The target is an Actinomycetes protein, or one domain of it, containing three ankyrin repeats. Its binding site is a mostly helical surface rich in alanine and leucine, bordered by histidines, arginines and a short loop.

Target sequence: MSGYWTPAPHAVEQEDAETLARLLAAGSDPDEVFGDMTLLTHAIDVEGDGALQSRGPLTVHTTAALPAFGADPEPADPGGRTPVDMAKHDGHDLATRLLHTHIGRRAAHGG

The starting binder has 64 residues, forming two helices joined by a loop: GPLRRLASIILRAFFAAIRALEAYVDRAADDGGDVSDDDTDDFVEFIESLARAHLRVARAIRRQ

In silico complex, binder last:
Amino acid sequence: MSGYWTPAPHAVEQEDAETLARLLAAGSDPDEVFGDMTLLTHAIDVEGDGALQSRGPLTVHTTAALPAFGADPEPADPGGRTPVDMAKHDGHDLATRLLHTHIGRRAAHGG
Amino acid sequence: GPLRRLASIILRAFFAAIRALEAYVDRAADDGGDVSDDDTDDFVEFIESLARAHLRVARAIRRQ
Repeated sequence: MSGYWTPAPHAVEQEDAETLARLLAAGSDPDEVFGDMTLLTHAIDVEGDGALQSRGPLTVHTTAALPAFGADPEPADPGGRTPVDMAKHDGHDLATRLLHTHIGRRAAHGG
Repeated sequence: GPLRRLASIILRAFFAAIRALEAYVDRAADDGGDVSDDDTDDFVEFIESLARAHLRVARAIRRQ
């Protein structure tokens, strides 16, 4: 059943990082859960799978945008997957490094 | 209006920075090198600052 996504998960699914950023700036919850995933684990899944399938360059557009706009990069989604574990499983090295960096920065400034 | 233009400019800069990182990583990989932890820390700090700026401008637009 397509078409049931709220706007932010829809933007993530479409890899429309600019729309996602605008929604977050307008007040959308950066930690929104849709189904078994947060926006961030959803973004990692989409961007990692797309790169693996196409064998093209890895991209981090939505994966980088979400933590910068306030998404928590550390906790597991309802499916039990953490963002770092998902990025590692997909072999998405740039995403993995950016996530670790965000986690470390939040611990230093928020902790 | 001018605040909406500013918000658009900031967001374009935000994603231009991400595209530049992607290109930098691809170039480093082609040369057998890698991106340093210091470079990724500086990059994350930079895009976080752009995101905060965009959020501040978005808030200002809502107050109009």

In the binder's first helix, Leu11, Phe14, Phe15, Ile18 and Leu21 lie against the target, and Glu22 hydrogen-bonds to it. The second helix adds nonpolar contacts, along with salt bridges to target Arg97 and Arg105. All structures and binding effects described here are computed, not measured. Each trial makes substitutions in the incumbent, the best binder so far.

Q: Give me a call on Leu11Trp/Phe15Tyr/Val25Ile: keep, cut, or indifferent?

A: Cut; predicted binding worsens greatly. In the first helix, Phe15 rests on target Ala17, Glu18, Ala21 and Ala65, whereas Tyr15 only grazes target His61. The bulky Trp11 takes over much of that patch, and Ile25 preserves the contact with target Leu94. Crowding, or a hydroxyl ill suited to an alanine surface, may displace the ring at position 15.

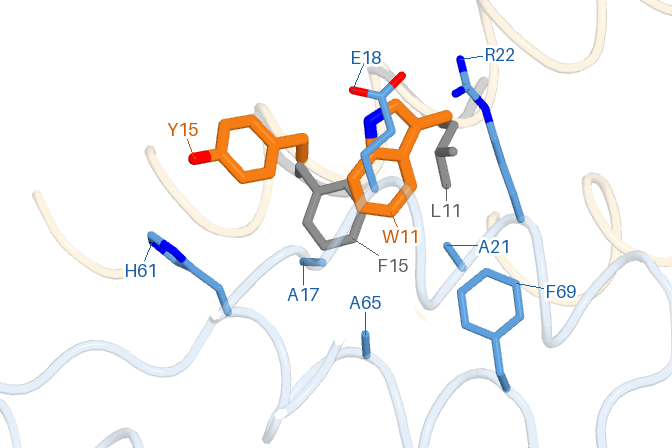
Leu11Trp/Phe15Tyr near target Ala17, Glu18, Ala21 and His61, with old side chains gray, new ones orange and target residues blue. Dashes in these pictures mark polar contacts in a single prediction; a bond that most other predictions lack is treated as absent in the text.

Q: Identify the predicted impact of Phe15Asn/Glu22Ser/Val44Trp on binding strength.

A: Predicted strength decreases sharply. The incumbent's Phe15 covers the alanine patch, its Glu22 hydrogen-bonds to target His61 and the Val60 backbone, and its Val44 fits against target Thr101, His102 and Arg105. The variant cannot be placed reliably, so its contacts are unknown and no single substitution can be blamed.

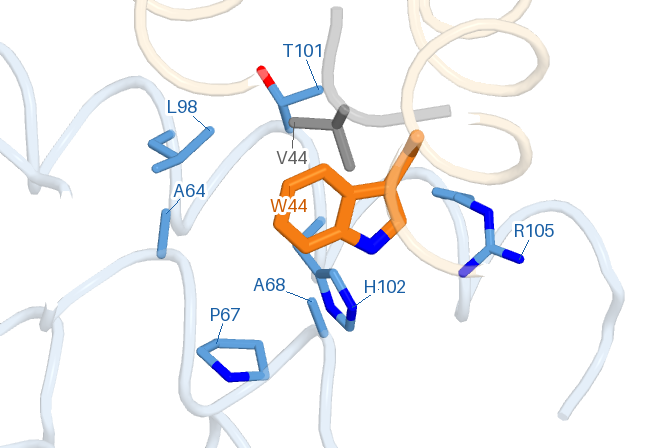
Val44Trp beside target Thr101, His102 and Arg105.

Q: Were the binder to carry Ile18Thr/Val35Glu/His54Asn, how would it fare relative to the incumbent?

A: It is predicted to fare worse. Ile18 lies against target His61 and Ala64, while the smaller, polar Thr18 meets target Val60 instead. In the binder's loop, position 35 loses its backbone hydrogen bond to target Arg97, and position 54 stays marginal. Other first-helix contacts disappear too, suggesting a less snug fit.

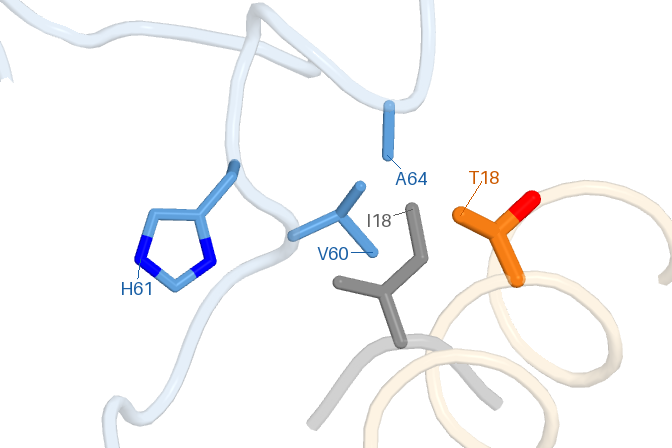
Ile18Thr with target Val60, His61 and Ala64.

Q: Assess whether Ile18Leu/Glu48Asp/Ala51Ile is expected to gain or lose affinity.

A: It is expected to lose a great deal. In the second helix, Asp48 retains the salt bridge to target Arg105 but gives up Glu48's packing against target Ala68 and His102 and its hydrogen bond to that histidine. Leu18 and Ile51 keep their predecessors' partners. Shorter reach at 48 is a plausible cause, though the other new shapes may contribute.

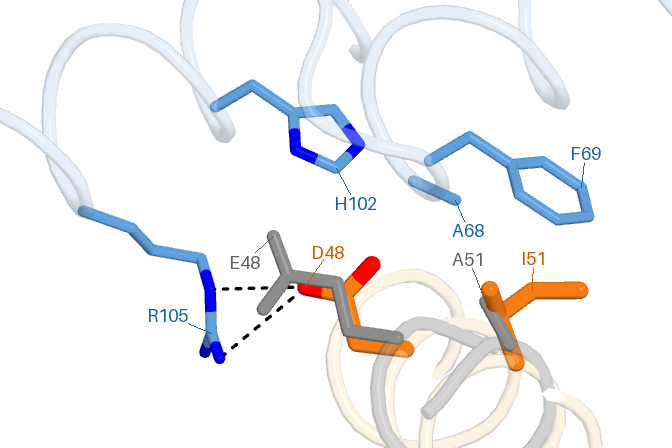
Glu48Asp/Ala51Ile with target Ala68, Phe69, His102 and Arg105.

Q: How does Leu21Phe/Asp41Ser/His54Tyr compare with the incumbent in predicted affinity?

A: It is predicted to outperform the incumbent, and replaces it. His54 only brushes target Ala25 and Phe69, whereas the larger Tyr54 ring settles against both. Phe21 keeps target Leu94 but leaves Leu98, Ser41 gives up a salt bridge to target Arg105, and binder Thr40 now meets target Arg97. Added packing may outweigh the lost charge pair, but the credit cannot be divided.

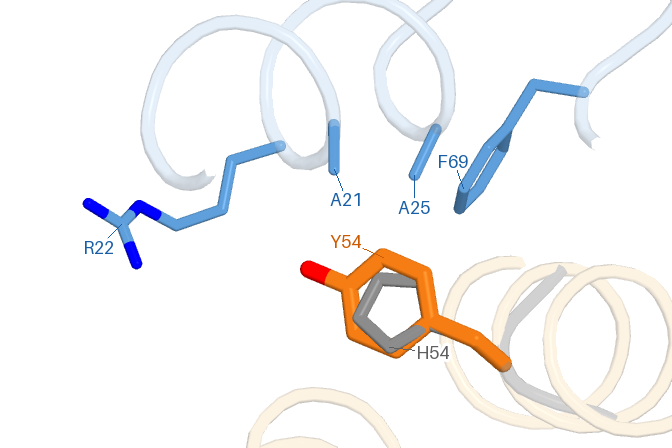
His54Tyr near target Ala25 and Phe69.

Q: Is Ala13Arg/Arg27Glu/Arg62Ala expected to be affinity-enhancing or affinity-reducing?

A: It is expected to be neither, so the incumbent stays. Binder positions 13 and 27 make no lasting target contact before or after. Ala62 removes the arginine's hydrogen bond to the backbone of target Ala25, suggesting that this bond near the binder's end is dispensable.

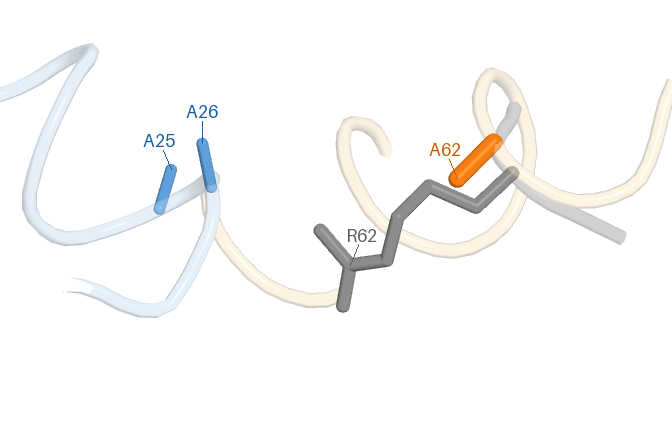
Arg62Ala beside target Ala25 and Ala26.

Q: Give me a call on Asp26Arg/Val35Asn/Leu55Ala: keep, cut, or indifferent?

A: Keep; predicted binding improves, making this the incumbent. Asp26 hardly reaches the target's loop, but the longer Arg26 donates a hydrogen bond to the backbone of target Leu58 and lies against Leu94. Ala55 keeps target Ala25 while losing Phe69, and position 35 remains peripheral. Binder Phe21 shifts from target Leu94 to Arg97 and Leu98, and binder Asp34 loses its salt bridge. Arg26 is a plausible source of the gain, though it is not tested alone.

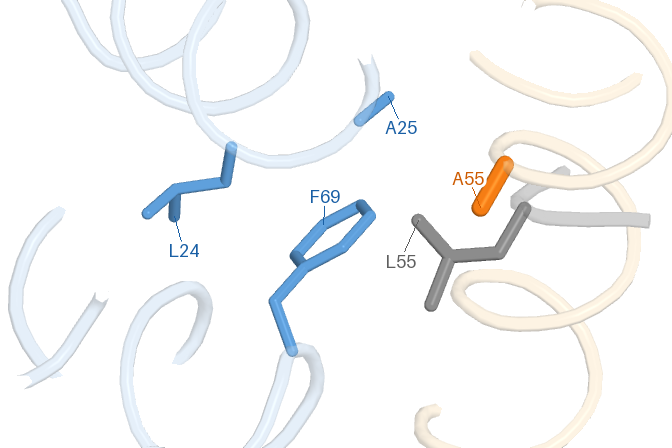
Leu55Ala with target Leu24, Ala25 and Phe69.

Q: Identify the impact of Ala29Glu/Gly32Arg/Asp39Ala on computed binding strength.

A: Computed strength decreases greatly. None of these positions, in and around the binder's loop, holds a target contact before or after, so direct contacts do not explain it. Replacing a flexible glycine might reshape the loop, which would fit binder Thr40 losing its hydrogen bond to target Thr101.

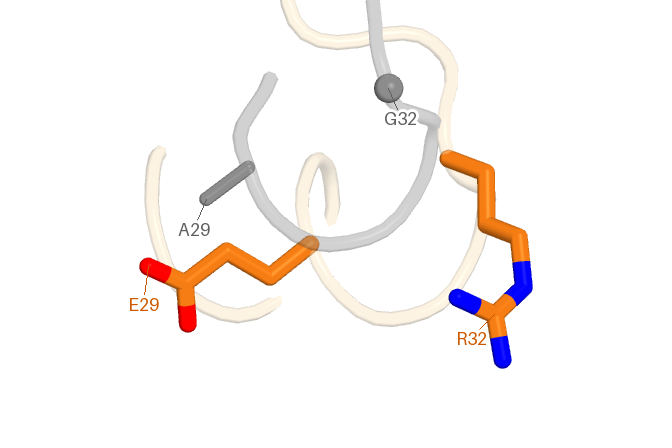
Ala29Glu/Gly32Arg, with no target residue near enough to draw.

Q: Were the binder to carry Ala28Val/Ala29Glu/Ala58Val, how would it fare?

A: It is predicted to be on par with the incumbent, which stays. Val58 reaches target Ala25 and Ala26, where alanine only skims the former, and position 28 stays clear of the target. Glu29 brings a like charge near target Asp93, and binder Glu45 loses its salt bridge to target Arg105. These effects may be small or may cancel.

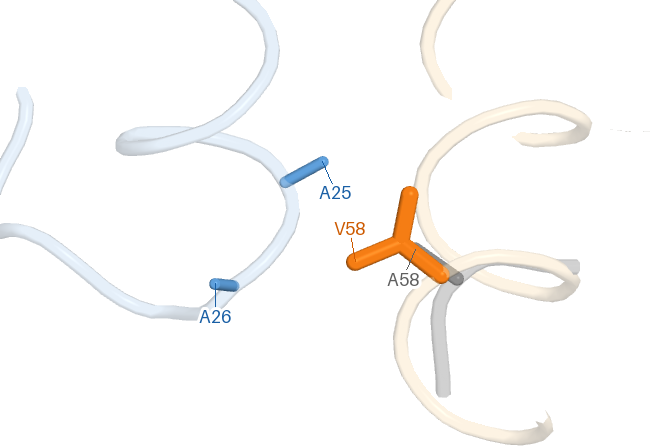
Ala58Val beside target Ala25 and Ala26.

Q: Assess whether Ala29Glu/Ala58Val/Arg62Ala is expected to gain or lose affinity.

A: Neither; predicted affinity holds, and nothing is carried forward. Val58 again covers target Ala25 and Ala26, Ala62 gives up the arginine's contacts there, and Glu29 again approaches target Asp93. Since Glu29 is tolerated twice, the earlier loss with Ala29Glu/Gly32Arg/Asp39Ala probably involves its companions.

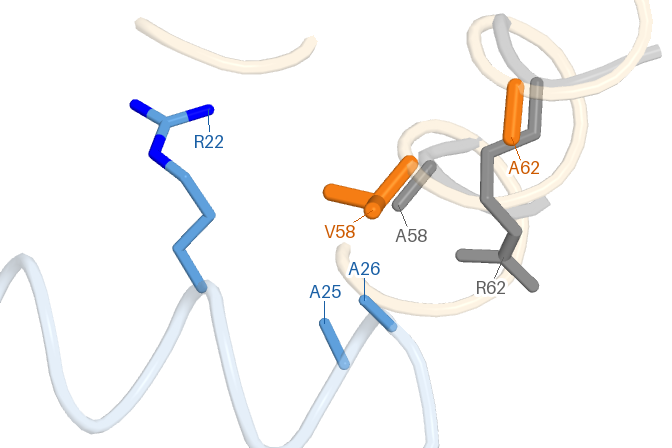
Ala58Val/Arg62Ala with target Arg22, Ala25 and Ala26.

Q: How does Arg26Glu/Thr40Val/Ser41Glu compare with the incumbent in modelled affinity?

A: Its modelled affinity falls far short. Glu26 touches target Pro57 but cannot donate the hydrogen bond to the Leu58 backbone, and it leaves Leu94. Val40 adds contact with target Leu98 but lacks the hydroxyl that bonds to Thr101. Glu41 turns a hydrogen bond with target Arg105 into a salt bridge, apparently too little compensation.

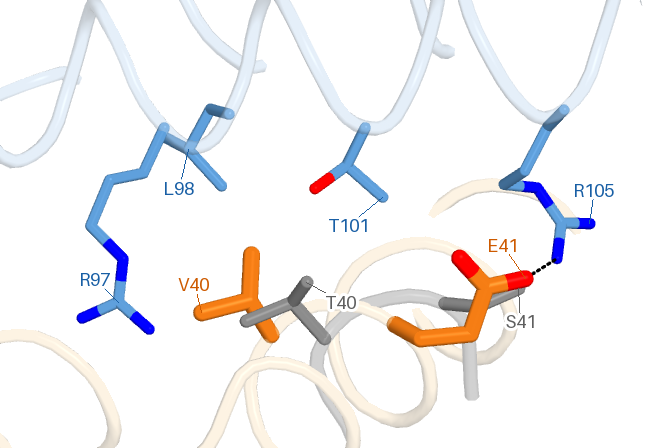
Thr40Val/Ser41Glu with target Arg97, Leu98, Thr101 and Arg105.

Q: Is Asn35Asp/Phe46Ser/Tyr54His expected to enhance or reduce affinity?

A: It is expected to do neither, and the incumbent stands. Position 35 still only grazes target Arg97, and 46 stays off the interface. His54 keeps target Ala25 but loses the tyrosine's contacts with Arg22 and Phe69. This cautions against crediting Tyr54 alone for the earlier gain.

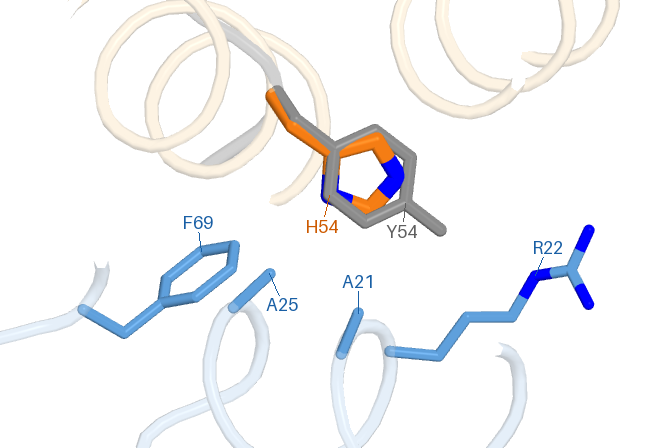
Tyr54His near target Arg22, Ala25 and Phe69.

Q: Give me a call on Ile47Val/Glu48Leu/Arg62Gln: keep, cut, or indifferent?

A: Cut; predicted binding is far weaker. Leu48 still lies against target Ala68 and His102, but can form neither the hydrogen bond to that histidine nor the salt bridge to target Arg105. Position 47 is marginal either way, and losing Arg62's hydrogen bond is tolerated in other trials, so the missing carboxylate is the likeliest cause.

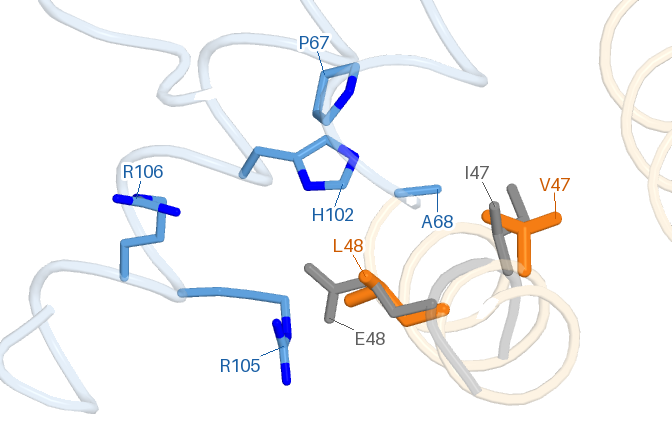
Ile47Val/Glu48Leu with target Ala68, His102 and Arg105.

Q: Identify the predicted impact of Ile18Leu/Glu22Asp/Asn35Glu on binding strength.

A: Predicted strength drops steeply. Asp22, one methylene shorter than glutamate, loses the hydrogen bonds to target His61 and the Val60 backbone. Leu18 keeps target His61 but leaves Val60 and Ala64. A new salt bridge from Glu35 to target Arg97 apparently cannot offset these losses.

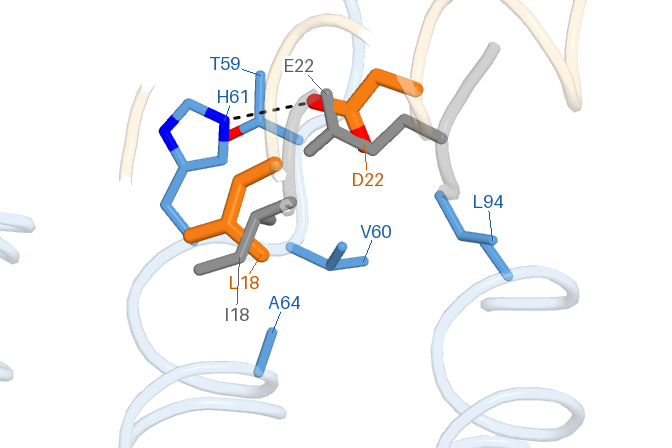
Ile18Leu/Glu22Asp with target Thr59, Val60, His61 and Ala64.

Q: Were the binder to carry Ile18Val/Glu22Asp/Tyr54Phe, how would it fare?

A: It is predicted to fare far worse. Phe54 preserves the tyrosine's contacts, and Val18 retains target His61 and Ala64 while losing Val60. Asp22 again lacks the glutamate's hydrogen bonds, and binder Arg26 detaches from target Leu58 and Leu94. Reach at 22 appears important, although position 18 changes in both aspartate trials.

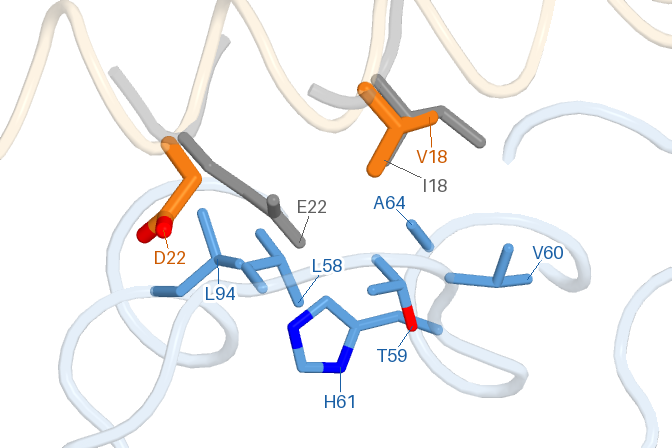
Ile18Val/Glu22Asp with target Leu58, Val60, His61 and Leu94.

Q: Assess whether Asn35Trp/Thr40Gln/Val44Leu is expected to gain or lose affinity.

A: It is expected to lose affinity. Thr40 sits against target Arg97 and hydrogen-bonds to Thr101, whereas Gln40 only brushes them. Leu44 loses the valine's contact with target Arg105, and Trp35 finds no stable partner. Compact, beta-branched side chains may fit this target helix better.

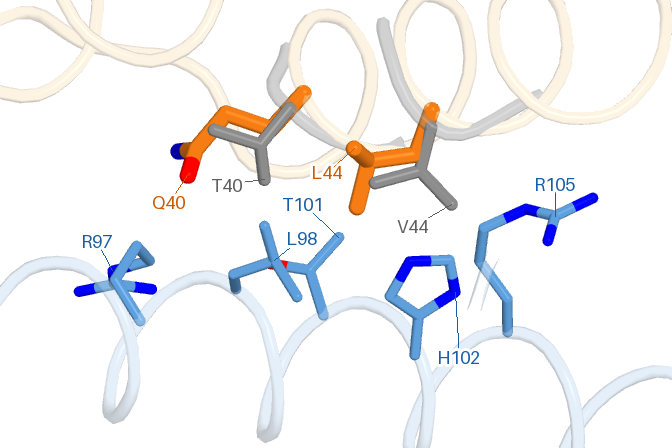
Thr40Gln/Val44Leu with target Arg97, Thr101, His102 and Arg105.

The best design carries Leu21Phe/Asp41Ser/His54Tyr and Asp26Arg/Val35Asn/Leu55Ala. It is predicted to bind far better than the start, with a confidently modelled interface.

Final sequence: GPLRRLASIILRAFFAAIRAFEAYVRRAADDGGDNSDDDTSDFVEFIESLARAYARVARAIRRQ

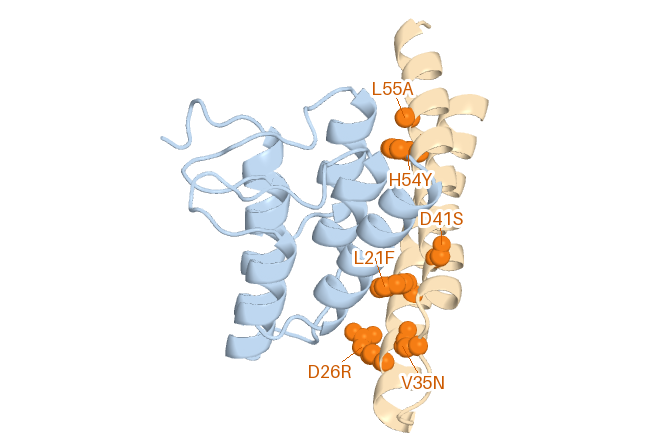
The final complex, with the target pale blue, the binder pale orange and side chains that differ from the start as orange spheres.

The predictions favor a nonpolar binder face held in place by polar side chains of suitable length. On the first helix, they favor Phe14, Phe15 and Ile18 over the target's alanine-rich surface, with Phe21 against target Arg97 and Leu98. Glutamate at 22 reaches target His61 and the Val60 backbone, while arginine at 26 reaches the target's Leu58 backbone. On the second helix, they favor compact Thr40 and Val44 beside target Thr101, and glutamate at 48 to engage both target His102 and Arg105. Binder positions 54, 58 and 62 appear more forgiving, and alanine suffices at 55.

Because the substitutions come in groups, these preferences are inferences. The predictions disfavor shortening either key glutamate, removing the carboxylate at 48, placing an acid at 26, adding bulk at 11, 40 or 44, making 15 or 18 more polar, and possibly disturbing Gly32 or Asp39. In these models, an extra salt bridge at the rim does not make up for lost hydrogen bonds and packing.